Designing a nanobody against an XdhC-CoxI domain protein

The starting design is a 124-residue nanobody (VHH) set against an XdhC-CoxI domain-containing protein from Bacillales.

Target sequence: MLENASVIEAIRAARKNDKKTALATVVRVHGSAYRREGAKMIIDEDEKRVGMISGGCLESDVAAVAKEVIASGIPVLKKYDMDEDLVWGLGLGCPGKVEIYIEPIS

Starting nanobody: QVQLVESGGGLVQAGDSLRLACAASGITDNINYMGWFRQAPGKEREYIARIHLFIDDAYYADSVKGRYTISRDNAKNTAYLQMNSLKPEDTANYYCAAGRPVVNPRDPSSYDYWGQGTQVTVSS

Backbone model:
Amino acid sequence: MLENASVIEAIRAARKNDKKTALATVVRVHGSAYRREGAKMIIDEDEKRVGMISGGCLESDVAAVAKEVIASGIPVLKKYDMDEDLVWGLGLGCPGKVEIYIEPIS
Amino acid sequence: QVQLVESGGGLVQAGDSLRLACAASGITDNINYMGWFRQAPGKEREYIARIHLFIDDAYYADSVKGRYTISRDNAKNTAYLQMNSLKPEDTANYYCAAGRPVVNPRDPSSYDYWGQGTQVTVSS
Repeated sequence: MLENASVIEAIRAARKNDKKTALATVVRVHGSAYRREGAKMIIDEDEKRVGMISGGCLESDVAAVAKEVIASGIPVLKKYDMDEDLVWGLGLGCPGKVEIYIEPIS
Repeated sequence: QVQLVESGGGLVQAGDSLRLACAASGITDNINYMGWFRQAPGKEREYIARIHLFIDDAYYADSVKGRYTISRDNAKNTAYLQMNSLKPEDTANYYCAAGRPVVNPRDPSSYDYWGQGTQVTVSS
């Protein structure tokens, strides 16, 4: 399976149907377990998503941010500091720091 | 590591066309944009155009819209800037850039990697 091929196909389908979407890209990763720089996810106005950026930990939060990006048309660089001190307090279970760029796709 | 090498600059007459190329190596999946900027002596670096490396959407500054076309060849890792209807005010050093988008893809600070530049001179 091509890692981003399904995301490209979902973008093409959304454009055919005049659906507004956002594209999330993992642009920087520090430390541990999550993810590959370059991973992508597309999110529509209903928070339906294709692709994966964190193996489950951040997808819902990124989808919520993406909804605001779609509405505003303004891209956002989202920084998640999920090191052990913060993660233990929040119960998220996803250690590390990651920067995710979320941009509108028309 | 990313390296960018521009080519195609030169001296031309007003009204002529010119095609710039930017050969890239080391591009990674977290780099979403390649773009072109230009800088005339005594002026700040000006955004010209960019192409999104994942979806191939092209974007242009108003000053060149309709006259310039950015494109790329994925197989050769090369971006192109086709410049038509050139004017003396297009005279500048043209830079290829590549970057992770962090804030504003029109801002030079959003681009981590730069070529050495290629000079375009348009005489009247």

Numbering runs sequentially along each chain and follows no antibody scheme. Nothing here has been assayed: structures and binding effects alike are a model's predictions.

The binder's CDR1 lies across target strands and loops, hydrogen-bonding to Thr25, Glu37, Lys40 and Glu103. CDR2 sets hydrophobic side chains against a target helix and the neighbouring strands, while CDR3 rests on target Val27, Leu77 and Tyr101. Each round makes replacements in the incumbent, the best design so far.

1. Binder Asn32 hydrogen-bonds to target Thr25, Lys40 and Glu103, Ile55 lies against Ile11 and Ile105, and Pro101 against Tyr101. How does N32V/I55N/P101R alter the interaction? It is predicted to be greatly diminished, with no reliable placement of the binder. Removing a hydrogen-bonding group while making two hydrophobic contacts polar may be too much at once.

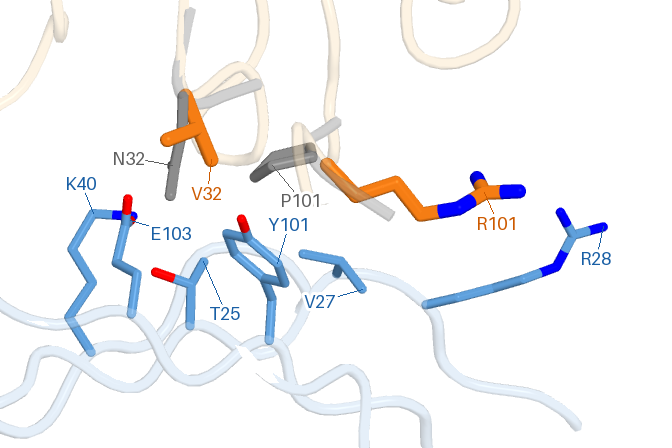
P101R and N32V laid onto the earlier pose near target Thr25, Tyr101 and Glu103, with old side chains gray, new ones orange and target residues blue. Each close-up shows one of several predicted models, with close polar atoms joined by dashes; some don't hold up in repeat predictions, and the text doesn't count them.

2. Binder Asp29 touches target Gly38 and makes a backbone hydrogen bond to Lys40, while Ile55 covers Ile11 and Ile105. Does D29E/I55F strengthen or weaken binding? Neither: predicted binding stays about the same, and the incumbent remains. Glu29 keeps the backbone bond and reaches target Asn4, and Phe55 meets Leu23, Glu103 and Ile105. Both positions appear to have room for more bulk.

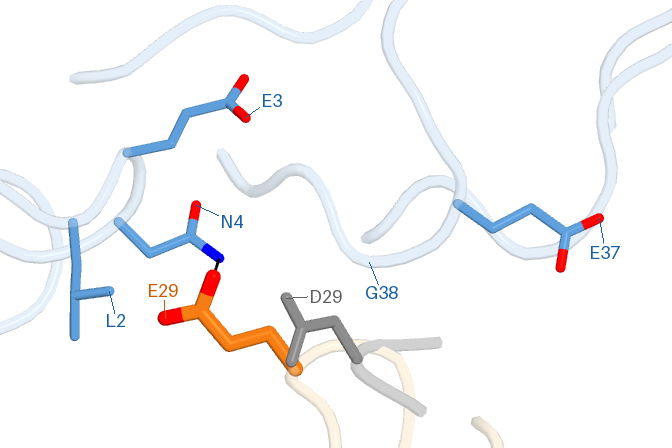
D29E beside target Asn4, Glu37 and Gly38.

3. Binder Phe54 nestles among target Asn4, Val7, Ile8, Leu23 and Lys40, Asp57 forms a salt bridge with Arg15, and Asn32 has its polar partners. Does N32Q/F54W/D57E at least match the incumbent? No, it is predicted to fall far short. Gln32 bonds only to target Glu103, Trp54 loses Val7 and Leu23, and the salt bridge disappears. The larger side chains probably fit less well, despite their similar chemistry.

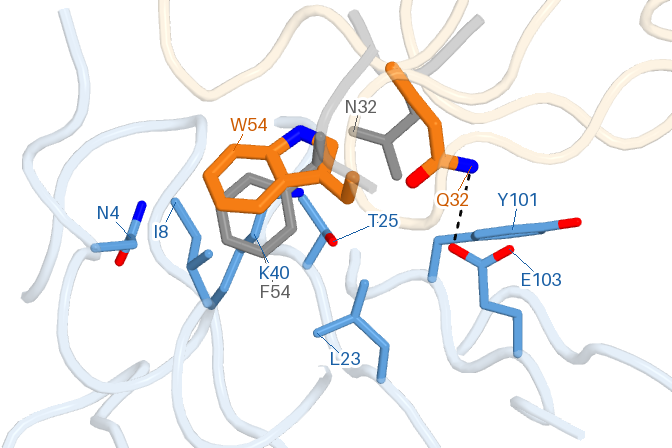
F54W and N32Q near target Ile8, Leu23, Thr25 and Glu103.

4. Binder Phe54 and Ile55 cover the target's hydrophobic patch, with Asp57 paired to Arg15. Does F54I/I55V/D57E improve, impair or maintain binding? It likely impairs it. Ile54 retains only target Leu23 and Lys40, Val55 keeps its predecessor's partners, and Glu57 trades Arg15 for Ser106. Thinner packing and the lost charge pair could both contribute.

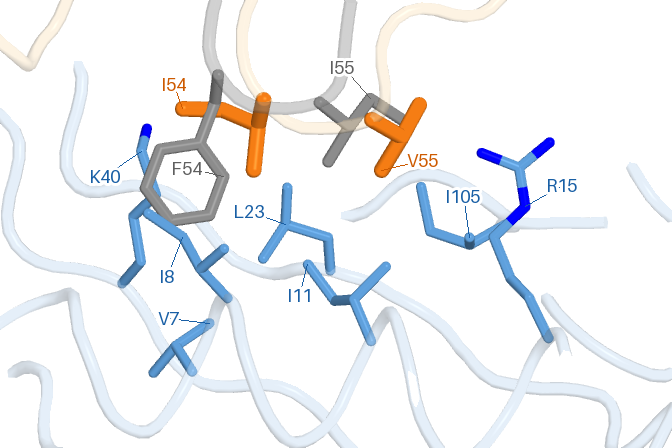
F54I and I55V near target Ile8, Ile11, Leu23 and Ile105.

5. Binder Phe54 occupies the site by target Ile8 and Leu23, Val102 touches Leu77, and Val103 only grazes Pro75 and Tyr101. How does F54L/V102L/V103F alter the interaction? It is predicted to be enhanced, and this variant becomes the incumbent. Leu54 keeps all its predecessor's partners except target Val7, Leu102 spreads over Val76, Leu77 and Tyr101, and Phe103 finds no lasting contact. Broader CDR3 packing is a plausible reason, though no replacement is isolated.

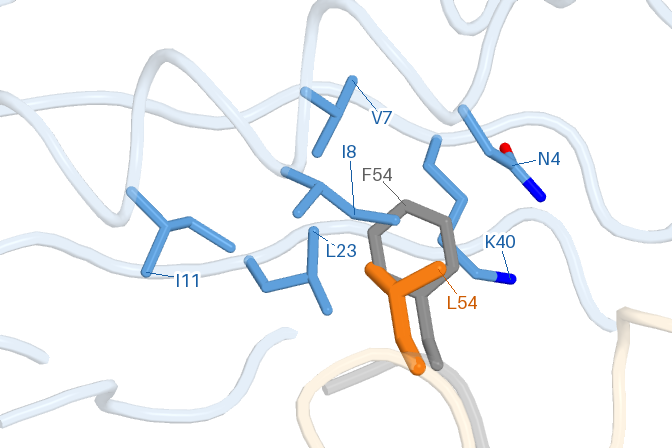
F54L among target Asn4, Ile8, Leu23 and Lys40.

6. Binder Asp29 sits by target Gly38 and Lys40, and Leu102 spans Val76, Leu77 and Tyr101. Does D29N/L102V strengthen or weaken binding? It is predicted to weaken it. Asn29 adds hydrogen bonds to target Asn4 and Gly38, but Val102 reaches only Leu77. The lost hydrophobic coverage may outweigh the polar gains, or the missing charge may matter.

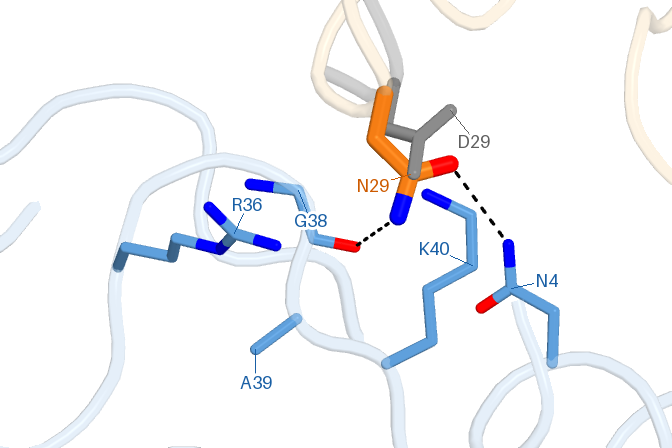
D29N beside target Asn4, Gly38 and Lys40.

7. Binder Tyr33 hydrogen-bonds to target Glu103, Leu54 lies by Ile8 and Leu23, and Arg100 leans on Val27 and Tyr101. Is Y33E/L54Y/R100N as good as the incumbent? No, predicted binding is far poorer. Glu33 loses contact, perhaps repelled by target Glu103. Tyr54 holds only Ile8 and Lys40, Asn100 only Val27, and the binder's Asn30 lets go of Val27 and Glu37.

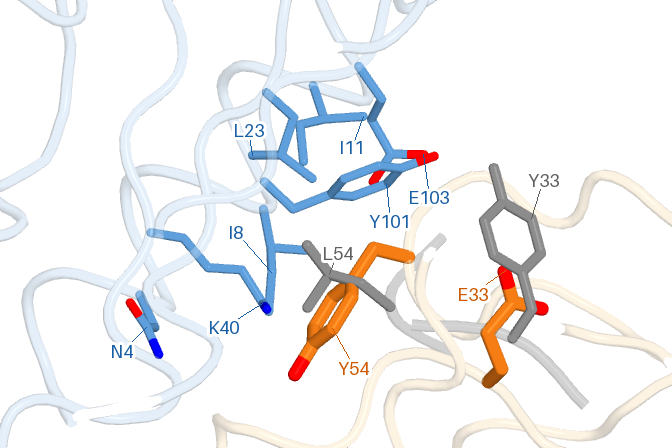
L54Y and Y33E near target Ile8, Lys40 and Glu103.

8. Binder Tyr33 and Asp57 have polar partners in target Glu103 and Arg15, and Leu54 touches Asn4, Ile8, Leu23 and Lys40. Does Y33N/L54M/D57E improve, impair or maintain binding? It likely impairs it severely. Met54 remains well surrounded and Glu57 keeps the salt bridge, but Asn33 engages nothing and binder Asn30 loses target Val27. This points tentatively to a loosened CDR1.

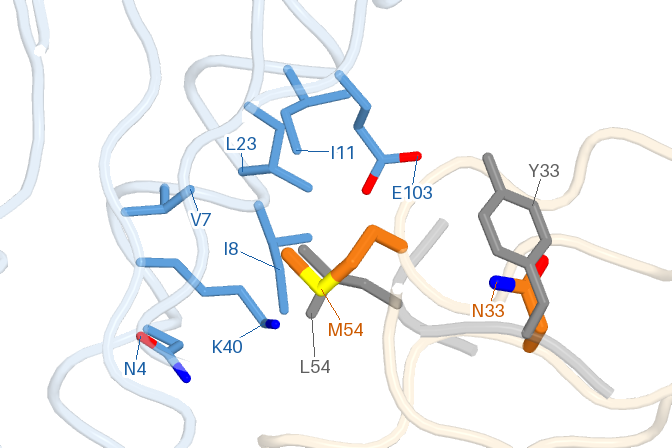
L54M and Y33N near target Ile11, Leu23 and Glu103.

9. Binder His52 hydrogen-bonds to target Glu103, the Pro101 backbone bonds to Tyr101, and Leu102 covers Val76, Leu77 and Tyr101. How does H52G/P101Q/L102G alter the interaction? The prediction is a sharp loss, with no dependable pose. The glycines remove contacting side chains and, along with the loss of proline, probably make the loops more flexible.

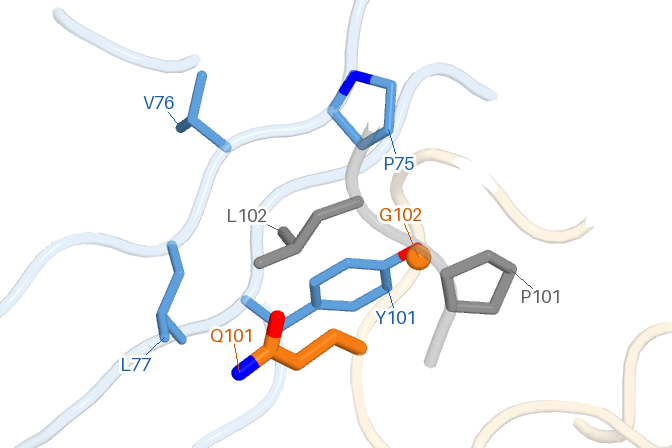
L102G and P101Q laid onto the earlier pose near target Val76, Leu77 and Tyr101.

10. Binder Asp29 meets target Gly38 and Lys40, Leu54 adjoins Ile8 and Leu23, and Leu102 lies over Leu77 and its neighbours. Does D29R/L54F/L102V strengthen or weaken binding? It is predicted to weaken it. Arg29 adds hydrogen bonds and Phe54 regains target Val7, yet Val102 again touches only Leu77. As in round 6, a smaller residue 102 and an absent acid at 29 are both suspects.

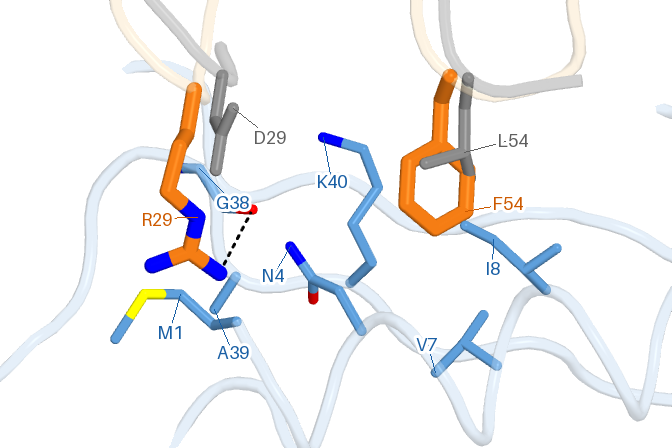
L54F and D29R near target Asn4, Val7 and Gly38.

11. Binder Leu54 touches target Asn4, Ile8, Leu23 and Lys40, while Ile55 now rests on Ile105. Does L54V/I55L hold its own against the incumbent? No, it is predicted to fall short. Leu55 picks up target Ile11, but Val54 loses Asn4 and Leu23, suggesting that valine is too short for this site.

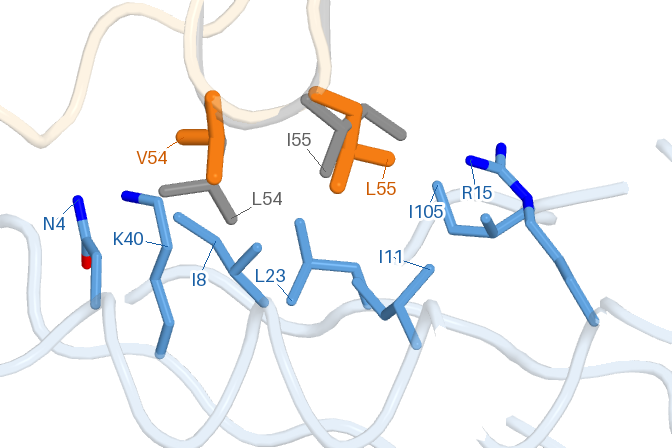
L54V and I55L near target Ile8, Ile11, Leu23 and Ile105.

12. Binder Tyr33 presses on and hydrogen-bonds to target Glu103, and Pro101 meets Tyr101 through its backbone. Does Y33H/P101V improve, impair or maintain binding? It likely improves it, and the variant takes over as incumbent. His33 preserves the hydrogen bond, while Val101 lies against target Val27 and Tyr101. The binder's Leu102 now makes a backbone bond to Tyr101 and Phe103 gains Pro75, so a better-seated CDR3 may explain the gain, even though Asn32 loses contacts.

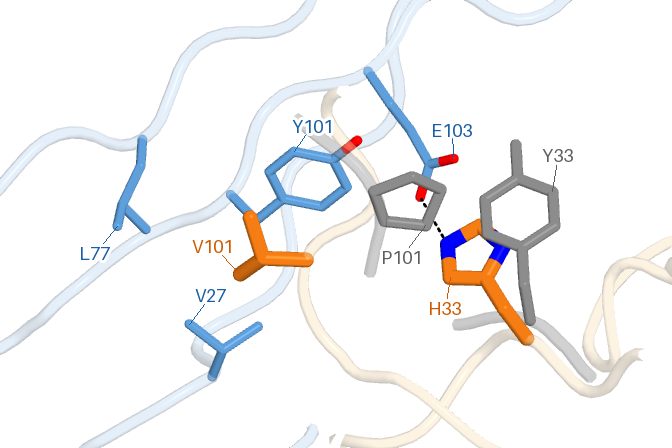
Y33H and P101V near target Val27, Tyr101 and Glu103.

13. Binder His52 bonds to target Glu103, whereas Gly99 and Asn104 have no consistent partners. How does H52R/G99A/N104D alter the interaction? It is predicted to leave it essentially unaltered, so the incumbent stays. Arg52 forms a salt bridge with target Glu103 and touches Ile105, but also approaches the positive Arg15, which may cancel the benefit. Ala99 and Asp104 remain unengaged.

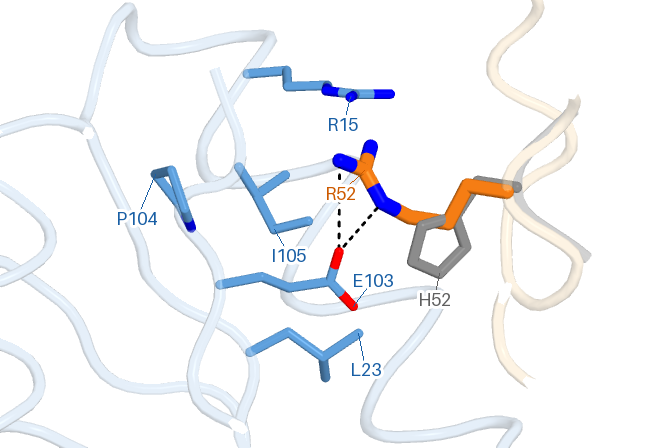
H52R near target Arg15, Glu103 and Ile105.

14. Binder Asn32 and His33 hydrogen-bond to target Thr25 and Glu103 respectively, and Val101 touches Val27 and Tyr101. Does N32I/H33Y/V101R strengthen or weaken binding? It is predicted to weaken it greatly. Tyr33 keeps its bond, but Ile32 can only pack against target Thr25 and Tyr101, and Arg101 exchanges Val27 for Leu77. A lost hydrogen bond and a charge on a hydrophobic surface are plausible costs.

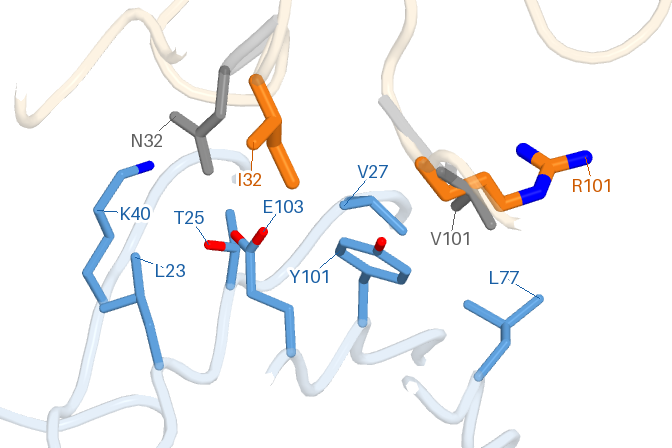
N32I and V101R near target Thr25, Val27, Leu77 and Tyr101.

15. Binder Leu54 sits by target Ile8 and Leu23, Val101 by Val27 and Tyr101, and Arg106 has no regular partner. Can L54D/V101P/R106E equal the incumbent? No, it is predicted to do far worse, without a trustworthy pose. Proline at 101 was compatible with earlier poses, so suspicion falls on burying Asp54 among hydrophobic residues, though the charge reversal at 106 may contribute.

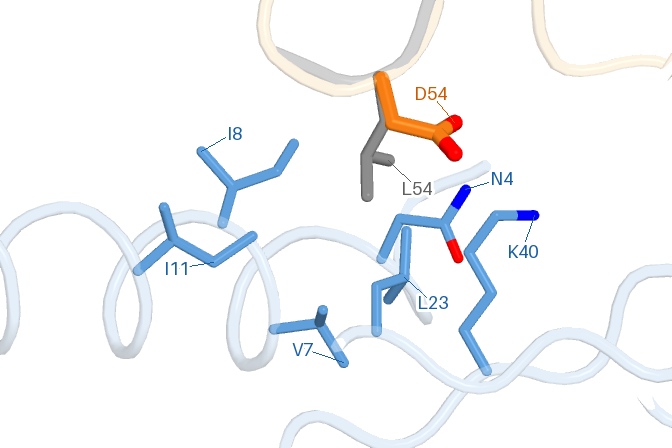
L54D laid onto the earlier pose near target Val7, Ile8 and Leu23.

16. Binder Asn30 hydrogen-bonds to target Glu37 and the Val27 backbone, Ile55 covers Ile11 and Ile105, and Phe103 spans Pro75, Val76, Leu77 and Tyr101. Does N30R/I55M/F103W improve, impair or maintain binding? It likely impairs it badly, and no convincing arrangement emerges. Arginine may be too long for Asn30's close bonds, or tryptophan too bulky, but there are no contacts to tell us.

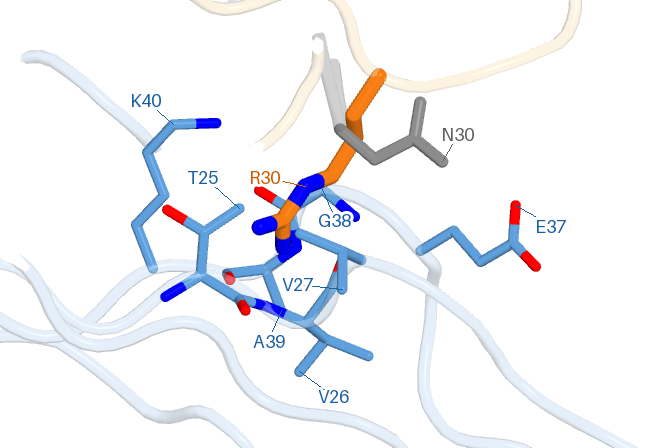
N30R laid onto the earlier pose near target Val27 and Glu37.

17. Binder Asp29 now forms a salt bridge with target Arg36, His33 bonds to Glu103, and Val101 meets Val27 and Tyr101. How does D29E/H33K/V101W alter the interaction? It is predicted to be heavily diminished, leaving the binder's position uncertain. Glu29 was tolerated in round 2, so crowding by Trp101 or a poorly fitting Lys33 seems more likely responsible.

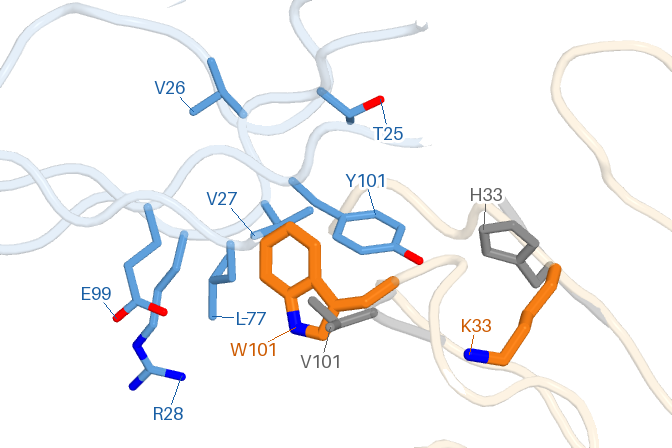
V101W and H33K laid onto the earlier pose near target Val27, Arg28 and Tyr101.

The best design is the one from round 12, carrying Y33H/F54L/P101V/V102L/V103F. It is predicted to bind far better than the start, with a confidently modelled interface.

Final nanobody: QVQLVESGGGLVQAGDSLRLACAASGITDNINHMGWFRQAPGKEREYIARIHLLIDDAYYADSVKGRYTISRDNAKNTAYLQMNSLKPEDTANYYCAAGRVLFNPRDPSSYDYWGQGTQVTVSS

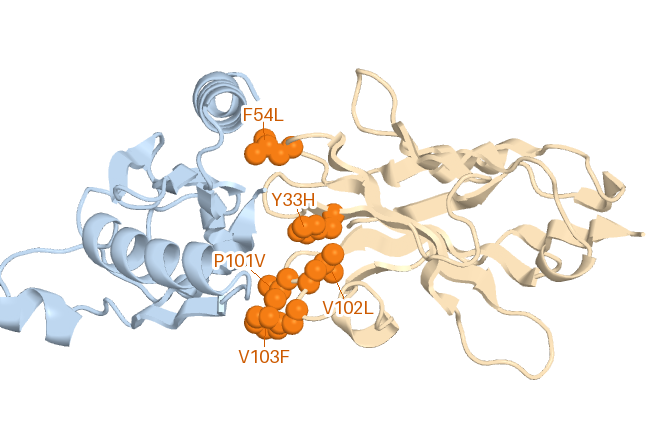
The final complex, with the target pale blue, the binder pale orange and side chains that differ from the start as orange spheres.

What does this target want? The predictions favor two hydrophobic contacts with a polar centre between them. On one side, binder position 54 suits leucine or phenylalanine against target Ile8 and Leu23, with a hydrophobic residue at 55 by Ile105. On the other, Val101, Leu102 and Phe103 together engage target Val27, Pro75, Val76, Leu77 and Tyr101.

In the centre, they favor the binder's short amides Asn30 and Asn32, bonding to target Val27, Glu37 and Thr25, and donors for target Glu103: histidine or tyrosine at 33, histidine or arginine at 52. At the edges, binder Asp29 and Asp57 pair with target Arg36 and Arg15.

Most replacements came in groups, so the warnings are provisional. The predictions discourage replacing Asn32, putting an acid at 33, using a short, polar or oversized side chain at 54, placing arginine or tryptophan at 101, and shrinking Leu102.